The target is an HTH araC/xylS-type domain-containing protein from Nostocales.

Its sequence, which may be one domain of the protein, is: MLEEMSQENSYSNLVIQAISQHLKGEVPAIKTIAHNLATSVRNLQRELQTEGTSYQQLLDATRKELALRHLKKTDTPIHDVAFLLGFSEPSAFHRAFKRWTGKTPGAYRYVDC

The starting nanobody, numbered sequentially like the target, is: QVQLVESGGGSVQAGGSLRLSCAASGSISSISAMGWFRQAPGKEREGVAALLPSFGLAYYANSVKGRFTVSLDNAKNTVYLQMNSLKPEDTALYYCAAPDSLQVRVLTPENYDYWGQGTQVTVSA

Modelled complex:
């Protein structure tokens, strides 16, 4: 039986969940996520496009959201946050975070919104 | 801590429209989602609509799909719920809510940690 997809079980939601589960110091390749969801890369890309997004957009947004949480909700050192999110070096994380938020990770962590 | 304040509730005739607002303050830069929920007398609180701003995604309960629209004004840190073609069964206390962490089941009240006080919407036949 084809399961009827609710908005909460859309490919976008499933991919966000899968990225969050697989993001353990390495950026998951789309092939890894497609395999996890029992689908092909081509089908996954097509379904995400139909939903108005892409794997890269979901990956970037997921890394951003997890970064924001780590910086505000934990004491995890900033360089460890970068590593956990799959950045090869802290400077790459700093550039991405500034692109995402307009602030450095340190400024974000210690300044009220 | 995040503070959420709803406004815009009121009474309207069936077929009418209302626009609810949810103003967020406090540590709002960490909010991954904003959800709208409602509770009618004698019923459980249910998800109505939700927005995942960083993902550009919006979700709707089947009962309101096509009639309600959720949107965000980043400059004002305010989420709106535009309710069109209102029906008597939409009568409820409407709440906005935000989770403490990234959520993918965004219409489930149990996944939300910060709640507003609610604003009453009453739709007359």
């Amino acid at each position: 039986m084809l399961e009827e997809m609710s908005q909460e079980n859309s490919y976008s939601n499933l991919v966000i969940q899968a990225i969050s589960q697989h993001l353990k110091g390495e950026v998951p390749a789309i092939k890894t996520i497609a395999h996890n969801l029992a689908t092909s890369v081509r089908n996954l890309q097509r379904e995400l496009q139909t939903e108005g997004t892409s794997y890269q957009q979901l990956l970037d947004a997921t890394r951003k959201e997890l970064a924001l949480r780590h910086l505000k909700k934990t004491d995890t050192p900033i360089h460890d946050v970068a590593f956990l999110l799959g950045f090869s070096e802290p400077s790459a994380f700093h550039r991405a975070f500034k692109r995402w938020t307009g602030k450095t990770p340190g400024a974000y962590r210690y300044v009220d919104c | 801590q995040v503070q959420l304040v709803e406004s815009g509730g009121g009474s309207v005739q069936a077929g009418g429209s209302l626009r609810l607002s949810c103003a967020a303050s406090g540590s709002i830069s960490s909010i991954s989602a904003m959800g709208w929920f409602r509770q009618a007398p004698g019923k459980e609180r249910e998800g109505v609509a939700a927005l995942l701003p960083s993902f550009g995604l919006a979700y709707y309960a089947n009962s309101v799909k096509g009639r309600f629209t959720v949107s965000l004004d980043n400059a004002k840190n305010t989420v709106y719920l535009q309710m069109n073609s209102l029906k008597p069964e939409d009568t409820a206390l409407y709440y906005c809510a935000a989770p403490d962490s990234l959520q993918v089941r965004v219409l489930t009240p149990e996944n939300y940690d910060y709640w507003g006080q609610g604003t009453q919407v009453t739709v007359s036949a």

Every structure and outcome here is computed, with each verdict coming from a model's prediction of the interface and none from an experiment.

We begin with Y59F, which removes the hydroxyl from a tyrosine in the nanobody's CDR2. The starting design has no reliable placement on the target, so we cannot say what Y59 touches. The mutation is predicted to be damaging. The variant has no dependable placement either, which leaves us without contacts to explain the loss. We keep the tyrosine, and the starting design remains the current lead.

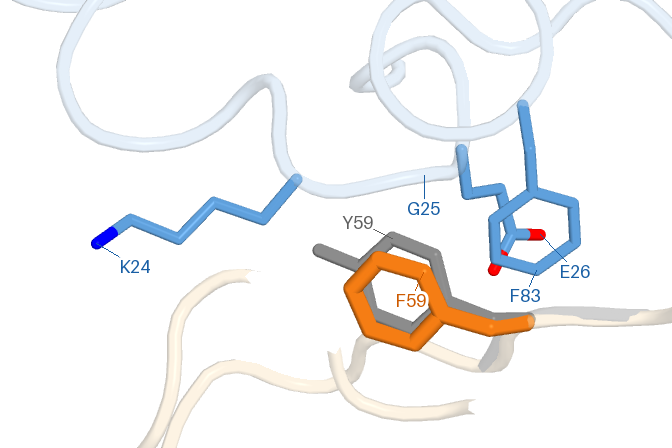
Y59F is shown near target residues K24, G25, E26 and F83, with the old binder laid onto the new pose, the old side chain in gray, the new one in orange and the target's residues in blue. Here and below, any dashes link polar atoms that lie close in one sampled model; the text counts only contacts that most of the models share.

Now take S29M in CDR1, where a small polar side chain becomes a long, flexible, nonpolar one. With the complex still unsettled, S29 has no partner we can name. This mutation is expected to enhance affinity, and the variant becomes the current lead. The model now settles on a placement, in which M29 grazes the target's Y108. Methionine sits comfortably against aromatic rings, so its extra reach may give the loop a foothold, although so light a touch is probably only part of the explanation.

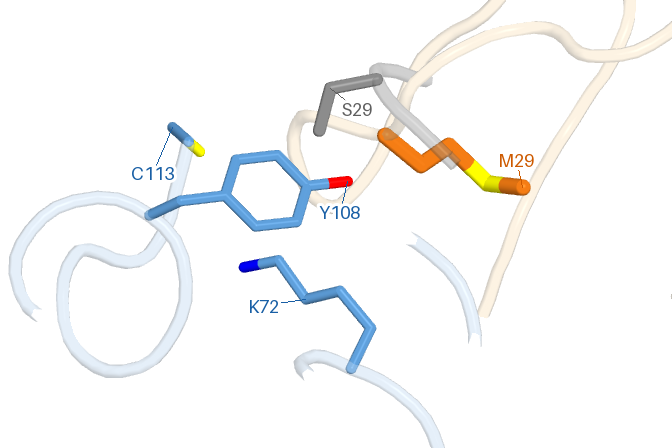
S29M is shown with target residues K72, Y108 and C113.

Back in CDR2, F55L swaps an aromatic ring for a branched aliphatic side chain. In the current lead, F55 lies against the target's I16, L58, A61, T62 and E65, a largely nonpolar patch of helical surface. The swap is predicted to be severely damaging. With leucine here, the model can no longer position the nanobody with any assurance. Leucine is hydrophobic too, so we can infer that size and shape matter: a broad, flat ring probably covers this patch in a way the smaller side chain cannot. F55 stays.

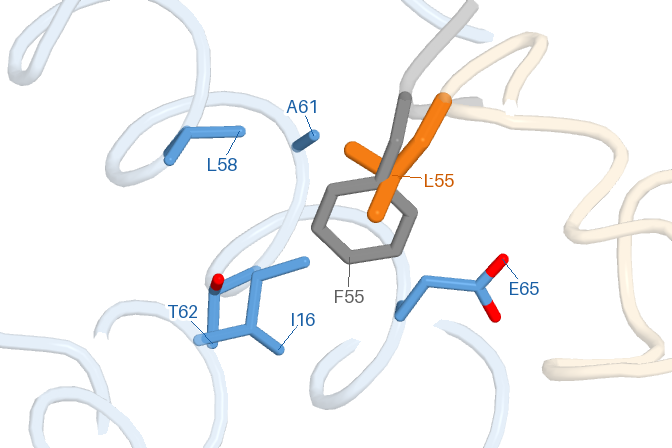
F55L is shown with target residues I16, L58, A61, T62 and E65.

S30H puts an imidazole ring into CDR1, right beside M29. The serine it replaces only brushes the target's L68 and R69. The prediction is that this mutation is advantageous, so we carry it forward along with M29. H30 forms a hydrogen bond to the target's E65 and rests against both E65 and L68. Histidine seems suited to this mixed surface, because its ring nitrogens can donate a hydrogen bond to a carboxylate while the ring itself covers nonpolar atoms. Serine is probably too short to do both.

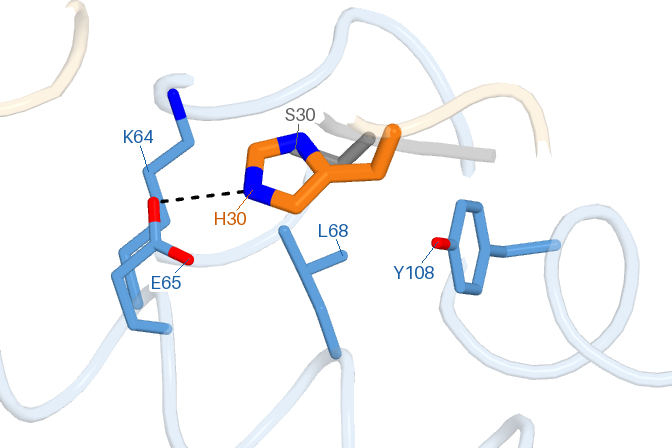
S30H is shown with target residues K64, E65, L68 and Y108.

In CDR3, V104A trims two methyl groups from a valine. V104 engages the target in two ways, through a backbone hydrogen bond to N13 and through packing against I16. Affinity is expected to fall sharply, and the current lead keeps its valine. The alanine variant has no trustworthy placement on the target. Alanine has the same backbone groups, so in principle it could make the same hydrogen bond. The likely loss is therefore the branched, nonpolar bulk that covers I16 and may hold the backbone in position.

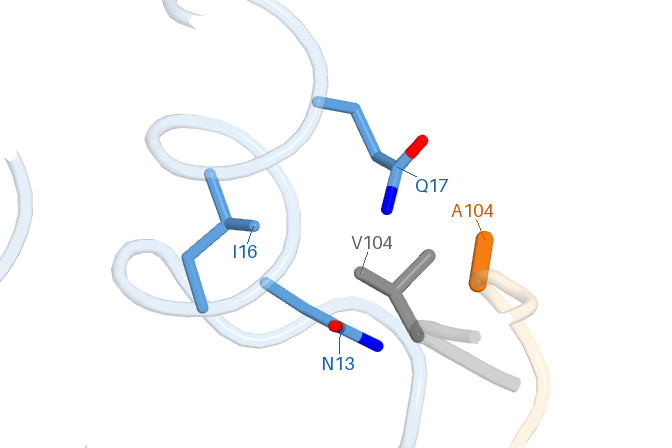
V104A is shown with target residues N13, I16 and Q17.

With L57I, we keep the size of a CDR2 side chain and move its branch point closer to the backbone. L57 rests against the target's S12. This mutation is predicted to be tolerated, with no real gain or loss. I57 makes only glancing contact with the target's S12 and I16, which suggests that the position does not depend on an exact fit, at least between these two isomers. The current lead retains leucine.

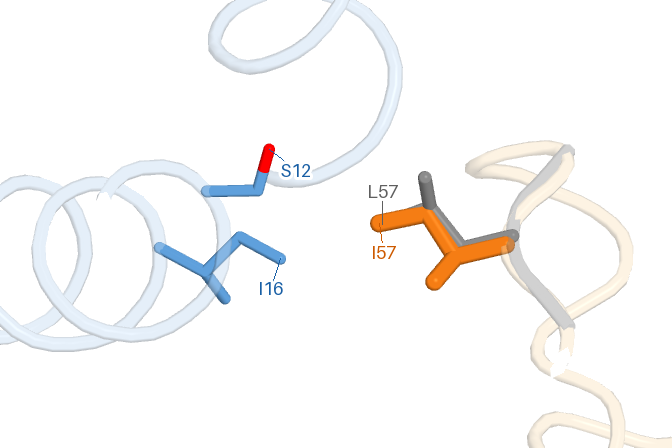
L57I is shown with target residues S12 and I16.

S32R brings a long, positively charged side chain into CDR1, at a position where the serine just skims the target's E65. The model predicts a heavily damaging effect, and the mutation is dropped. No convincing arrangement of the complex survives. Arginine can pair with glutamate, but it needs room to do so. One plausible reading is that it crowds the place where H30 and F55 already meet E65, and it may also be repelled by the target's nearby R69.

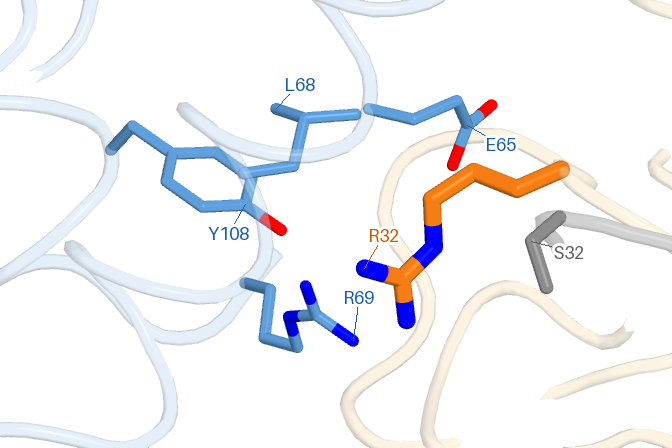
S32R is shown with target residues E65, L68, R69 and Y108.

Earlier in CDR1, G26F replaces a glycine with a large aromatic residue. G26 makes no consistent contact with the target. This variant is expected to reduce affinity, so the glycine stays. F26 finds no lasting partner either, but the nanobody shifts on the target. H30 loses its hydrogen bond and its packing with the target's E65, and V104 loses the target's I16, which the nanobody's L102 now touches. Glycine allows backbone angles that other residues strain to adopt, so replacing it may reshape the loop and disturb contacts some distance away.

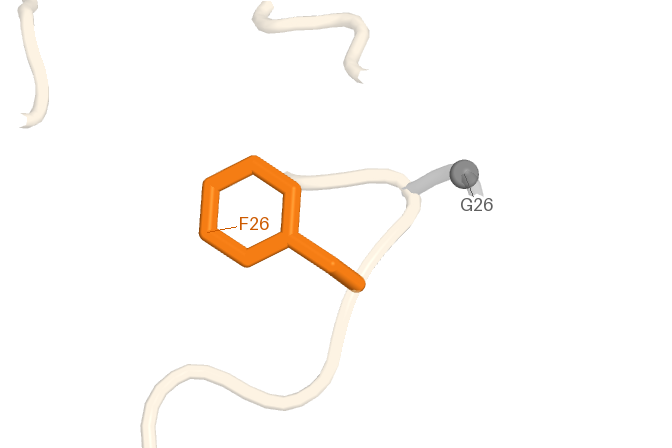
G26F is shown with the old binder laid onto the new pose and no target residue close enough to be drawn.

S101E adds a negative charge to CDR3, where S101 lies against the target's R69. The mutation is predicted to be advantageous, and E101 joins M29 and H30 in the current lead. The glutamate forms a salt bridge with R69. Elsewhere, M29 picks up packing against the target's K72, while the nanobody's Y60 loses a backbone hydrogen bond to the target's Q7. The likely benefit is charge complementarity, since this stretch of the target presents R69, K72 and K73, all of them basic.

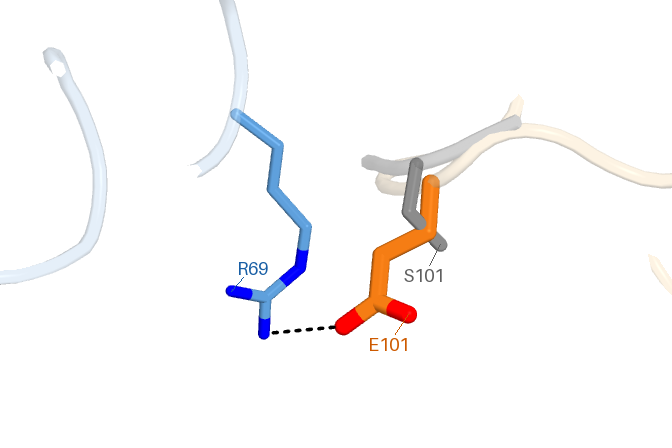
S101E is shown with the target's R69.

Farther along CDR3, T108R replaces a short polar side chain with a long basic one. The nanobody's T108 is in marginal contact with the target's E8. Here the expected affinity is essentially unchanged. R108 holds no persistent contact, despite the acidic residue nearby. Meanwhile, the nanobody's Y59 gains packing against the target's Q7, and its S54 loses packing against the target's K64. These small rearrangements may simply offset each other, and the current lead keeps its threonine.

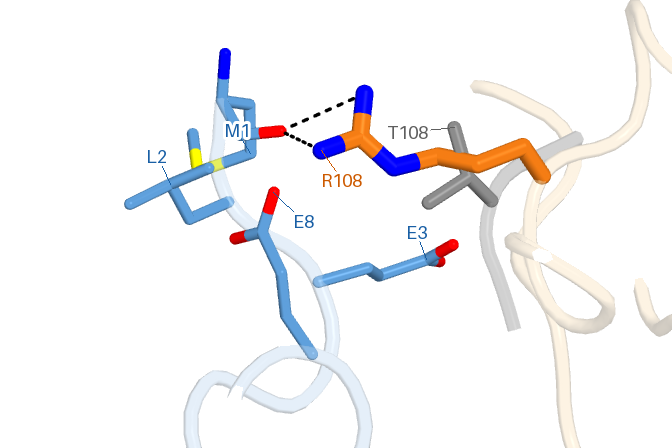
T108R is shown with target residues M1, L2, E3 and E8.

A58S adds a hydroxyl to a CDR2 alanine that has no regular partner on the target. It is predicted to be tolerated, performing about as well as the current lead, and we do not carry it forward. S58 also stays clear of the target, so the hydroxyl apparently has nothing to bond with across the interface. M29 loses its packing against the target's K72 at no evident cost, which suggests that this contact is a minor one.

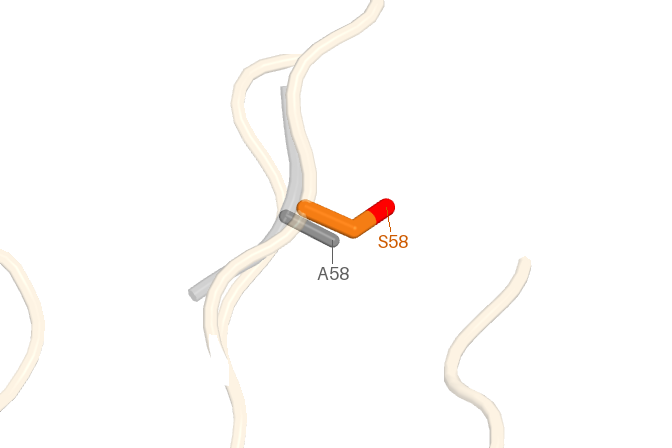
A58S is shown with no target residue close enough to be drawn.

E110S removes a negative charge from CDR3, at a position that does not consistently touch the target. No appreciable change in affinity is expected, and E110 is retained. The serine makes no sustained contact either. Compare this with position 101 in the same loop: an acidic side chain seems to matter when it faces a basic partner, and much less when it has none.

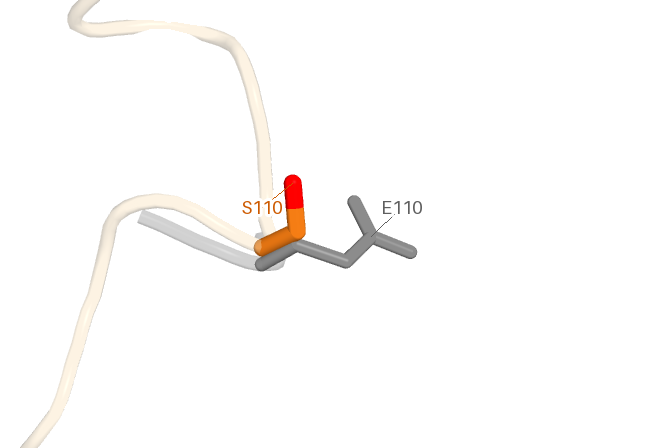
E110S is shown with no target residue close enough to be drawn.

P99V exchanges a CDR3 proline, whose ring constrains the backbone, for a branched valine. P99 has no stable contact with the target. We see a predicted enhancement of affinity, and this variant takes over as the current lead. V99 does not engage the target itself, but contacts appear in all three loops. S32 gains a hydrogen bond to the target's E65, Y59 packs against the target's Q7, and E101 packs against the target's K73. The effect is presumably indirect, with the release of proline's constraint letting CDR3 and its neighbors seat more closely.

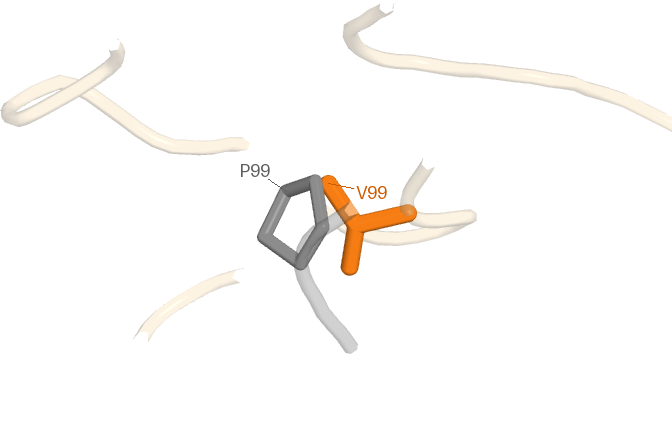
P99V is shown with no target residue close enough to be drawn.

T108R now comes up again, this time in a nanobody that carries V99. As before, T108 only just reaches the target's E8. The mutation is predicted to be tolerated without bringing an advantage, so threonine remains. This time R108 does form a salt bridge with E8, while M29 loses its packing against the target's Y108. That loss may cancel the gain. It is also possible that a salt bridge to an exposed loop earns little, because both charges are already well served by water.

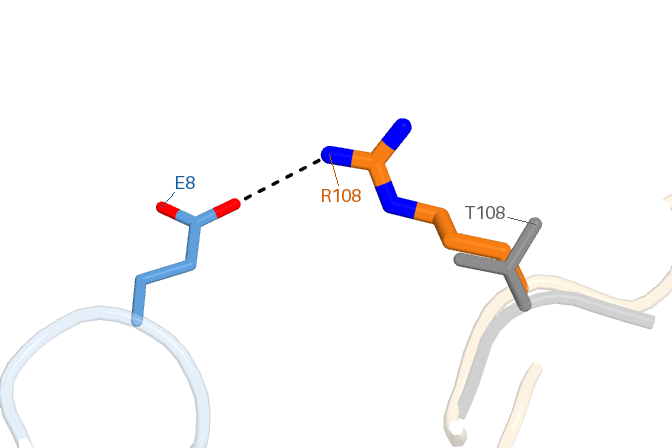
T108R is shown with the target's E8.

H30Y exchanges one CDR1 ring for a larger one. H30 hydrogen-bonds to the target's E65 and packs against E65 and L68. Tyrosine here is expected to reduce affinity. Y30 lies against the target's K72 and Y108, and the contacts with E65 and L68 are gone. Tyrosine can donate a hydrogen bond, but its hydroxyl sits farther from the backbone than histidine's nitrogens do. With serine apparently too short and tyrosine too long, histidine seems to have the reach this site needs, and we keep it.

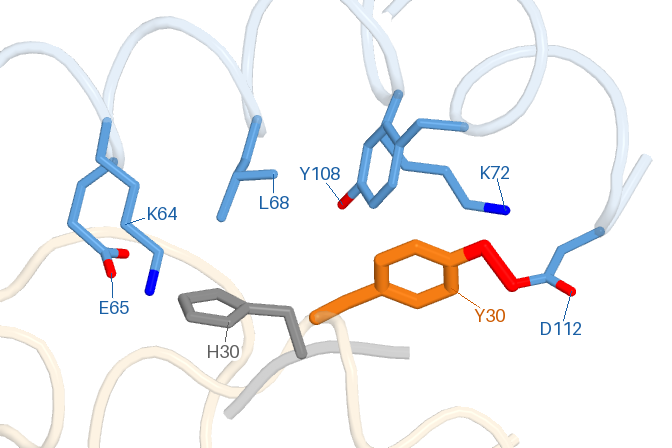
H30Y is shown with target residues K64, E65, L68, K72, Y108 and D112.

N111E places a negative charge toward the end of CDR3, where N111 has no enduring contact with the target. The predicted effect is neutral, and the current lead is unchanged. E111 finds no partner, which probably explains why the added charge achieves so little. The nanobody's L57 also loses its packing against the target's T53 without a noticeable penalty, another hint that position 57 is forgiving.

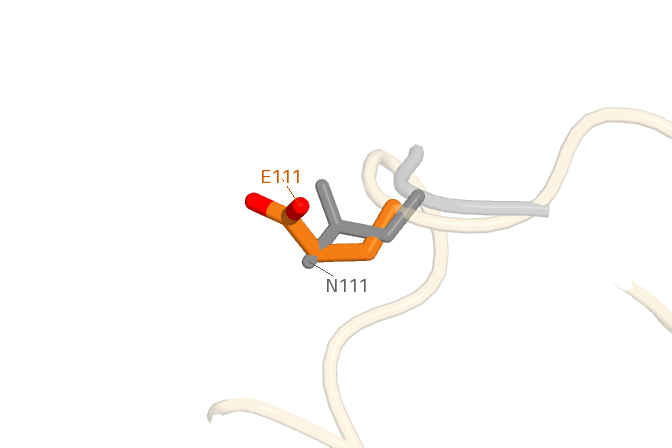
N111E is shown with no target residue close enough to be drawn.

V104I lengthens the CDR3 valine by one carbon. In the current lead, V104 makes its backbone hydrogen bond to the target's N13 and packs against I16 and Q17. Isoleucine is predicted to be tolerated, with no clear improvement, so valine stays. I104 preserves all of those interactions. Elsewhere, Y59 gains packing against the target's E8, while M29 loses the target's Y108 and L57 loses the target's T53. Taken with the alanine variant, this suggests that the site needs a branched hydrophobic side chain and that valine is already large enough.

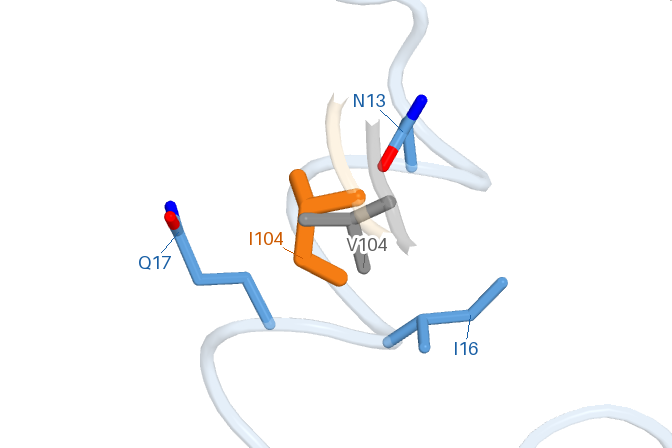
V104I is shown with target residues N13, I16 and Q17.

The best design overall carries S29M, S30H, P99V and S101E. It is predicted to bind far better than the starting nanobody, and the model is confident about its interface.

Its sequence is: QVQLVESGGGSVQAGGSLRLSCAASGSIMHISAMGWFRQAPGKEREGVAALLPSFGLAYYANSVKGRFTVSLDNAKNTVYLQMNSLKPEDTALYYCAAVDELQVRVLTPENYDYWGQGTQVTVSA

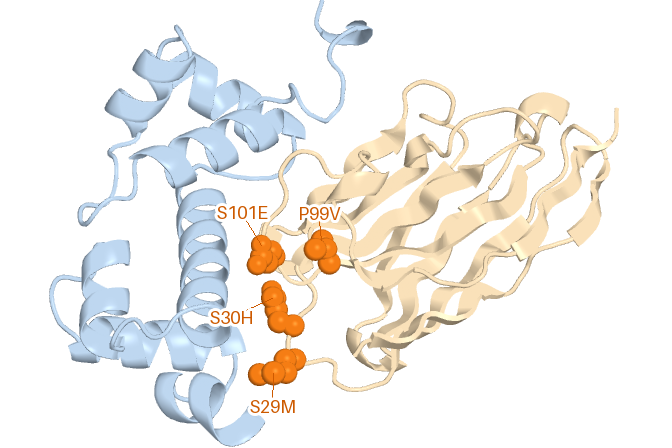
The whole final complex is shown with the target in pale blue, the binder in pale orange and the side chains that differ from the start as orange spheres.

So what does this target want from a binder? The predictions favor firm coverage of the nonpolar surface around its I16. That calls for an aromatic ring at nanobody position 55, spanning the target's I16, L58, A61, T62 and E65. It also calls for valine or isoleucine at position 104, with the backbone bonded to the target's N13. The nanobody's L102 adds packing against I16 and E65.

Around the target's E65, the predictions favor compact hydrogen-bonding residues. H30, S32 and S54 all bond to it, and S54 also bonds to the target's K64. The neighboring basic stretch suits acidic side chains: in the final model, both D100 and E101 form salt bridges with the target's K73, which has replaced R69 as the glutamate's partner. Toward the edges, methionine at position 29 lies against the target's Y108 and D112, and tyrosine at position 59 bonds to the target's S12 while packing against Q7 and N13. Behind these contacts, valine is preferred over proline at position 99.

The predictions argue against shrinking the side chains at nanobody positions 55 and 104, putting arginine at 32, enlarging H30 to tyrosine, replacing G26 with a bulky ring or removing the hydroxyl from Y59. The mutations tried at 57, 58, 108, 110 and 111 make little difference, so the models favor attention to the target's I16 patch, its E65 and the basic residues beside it.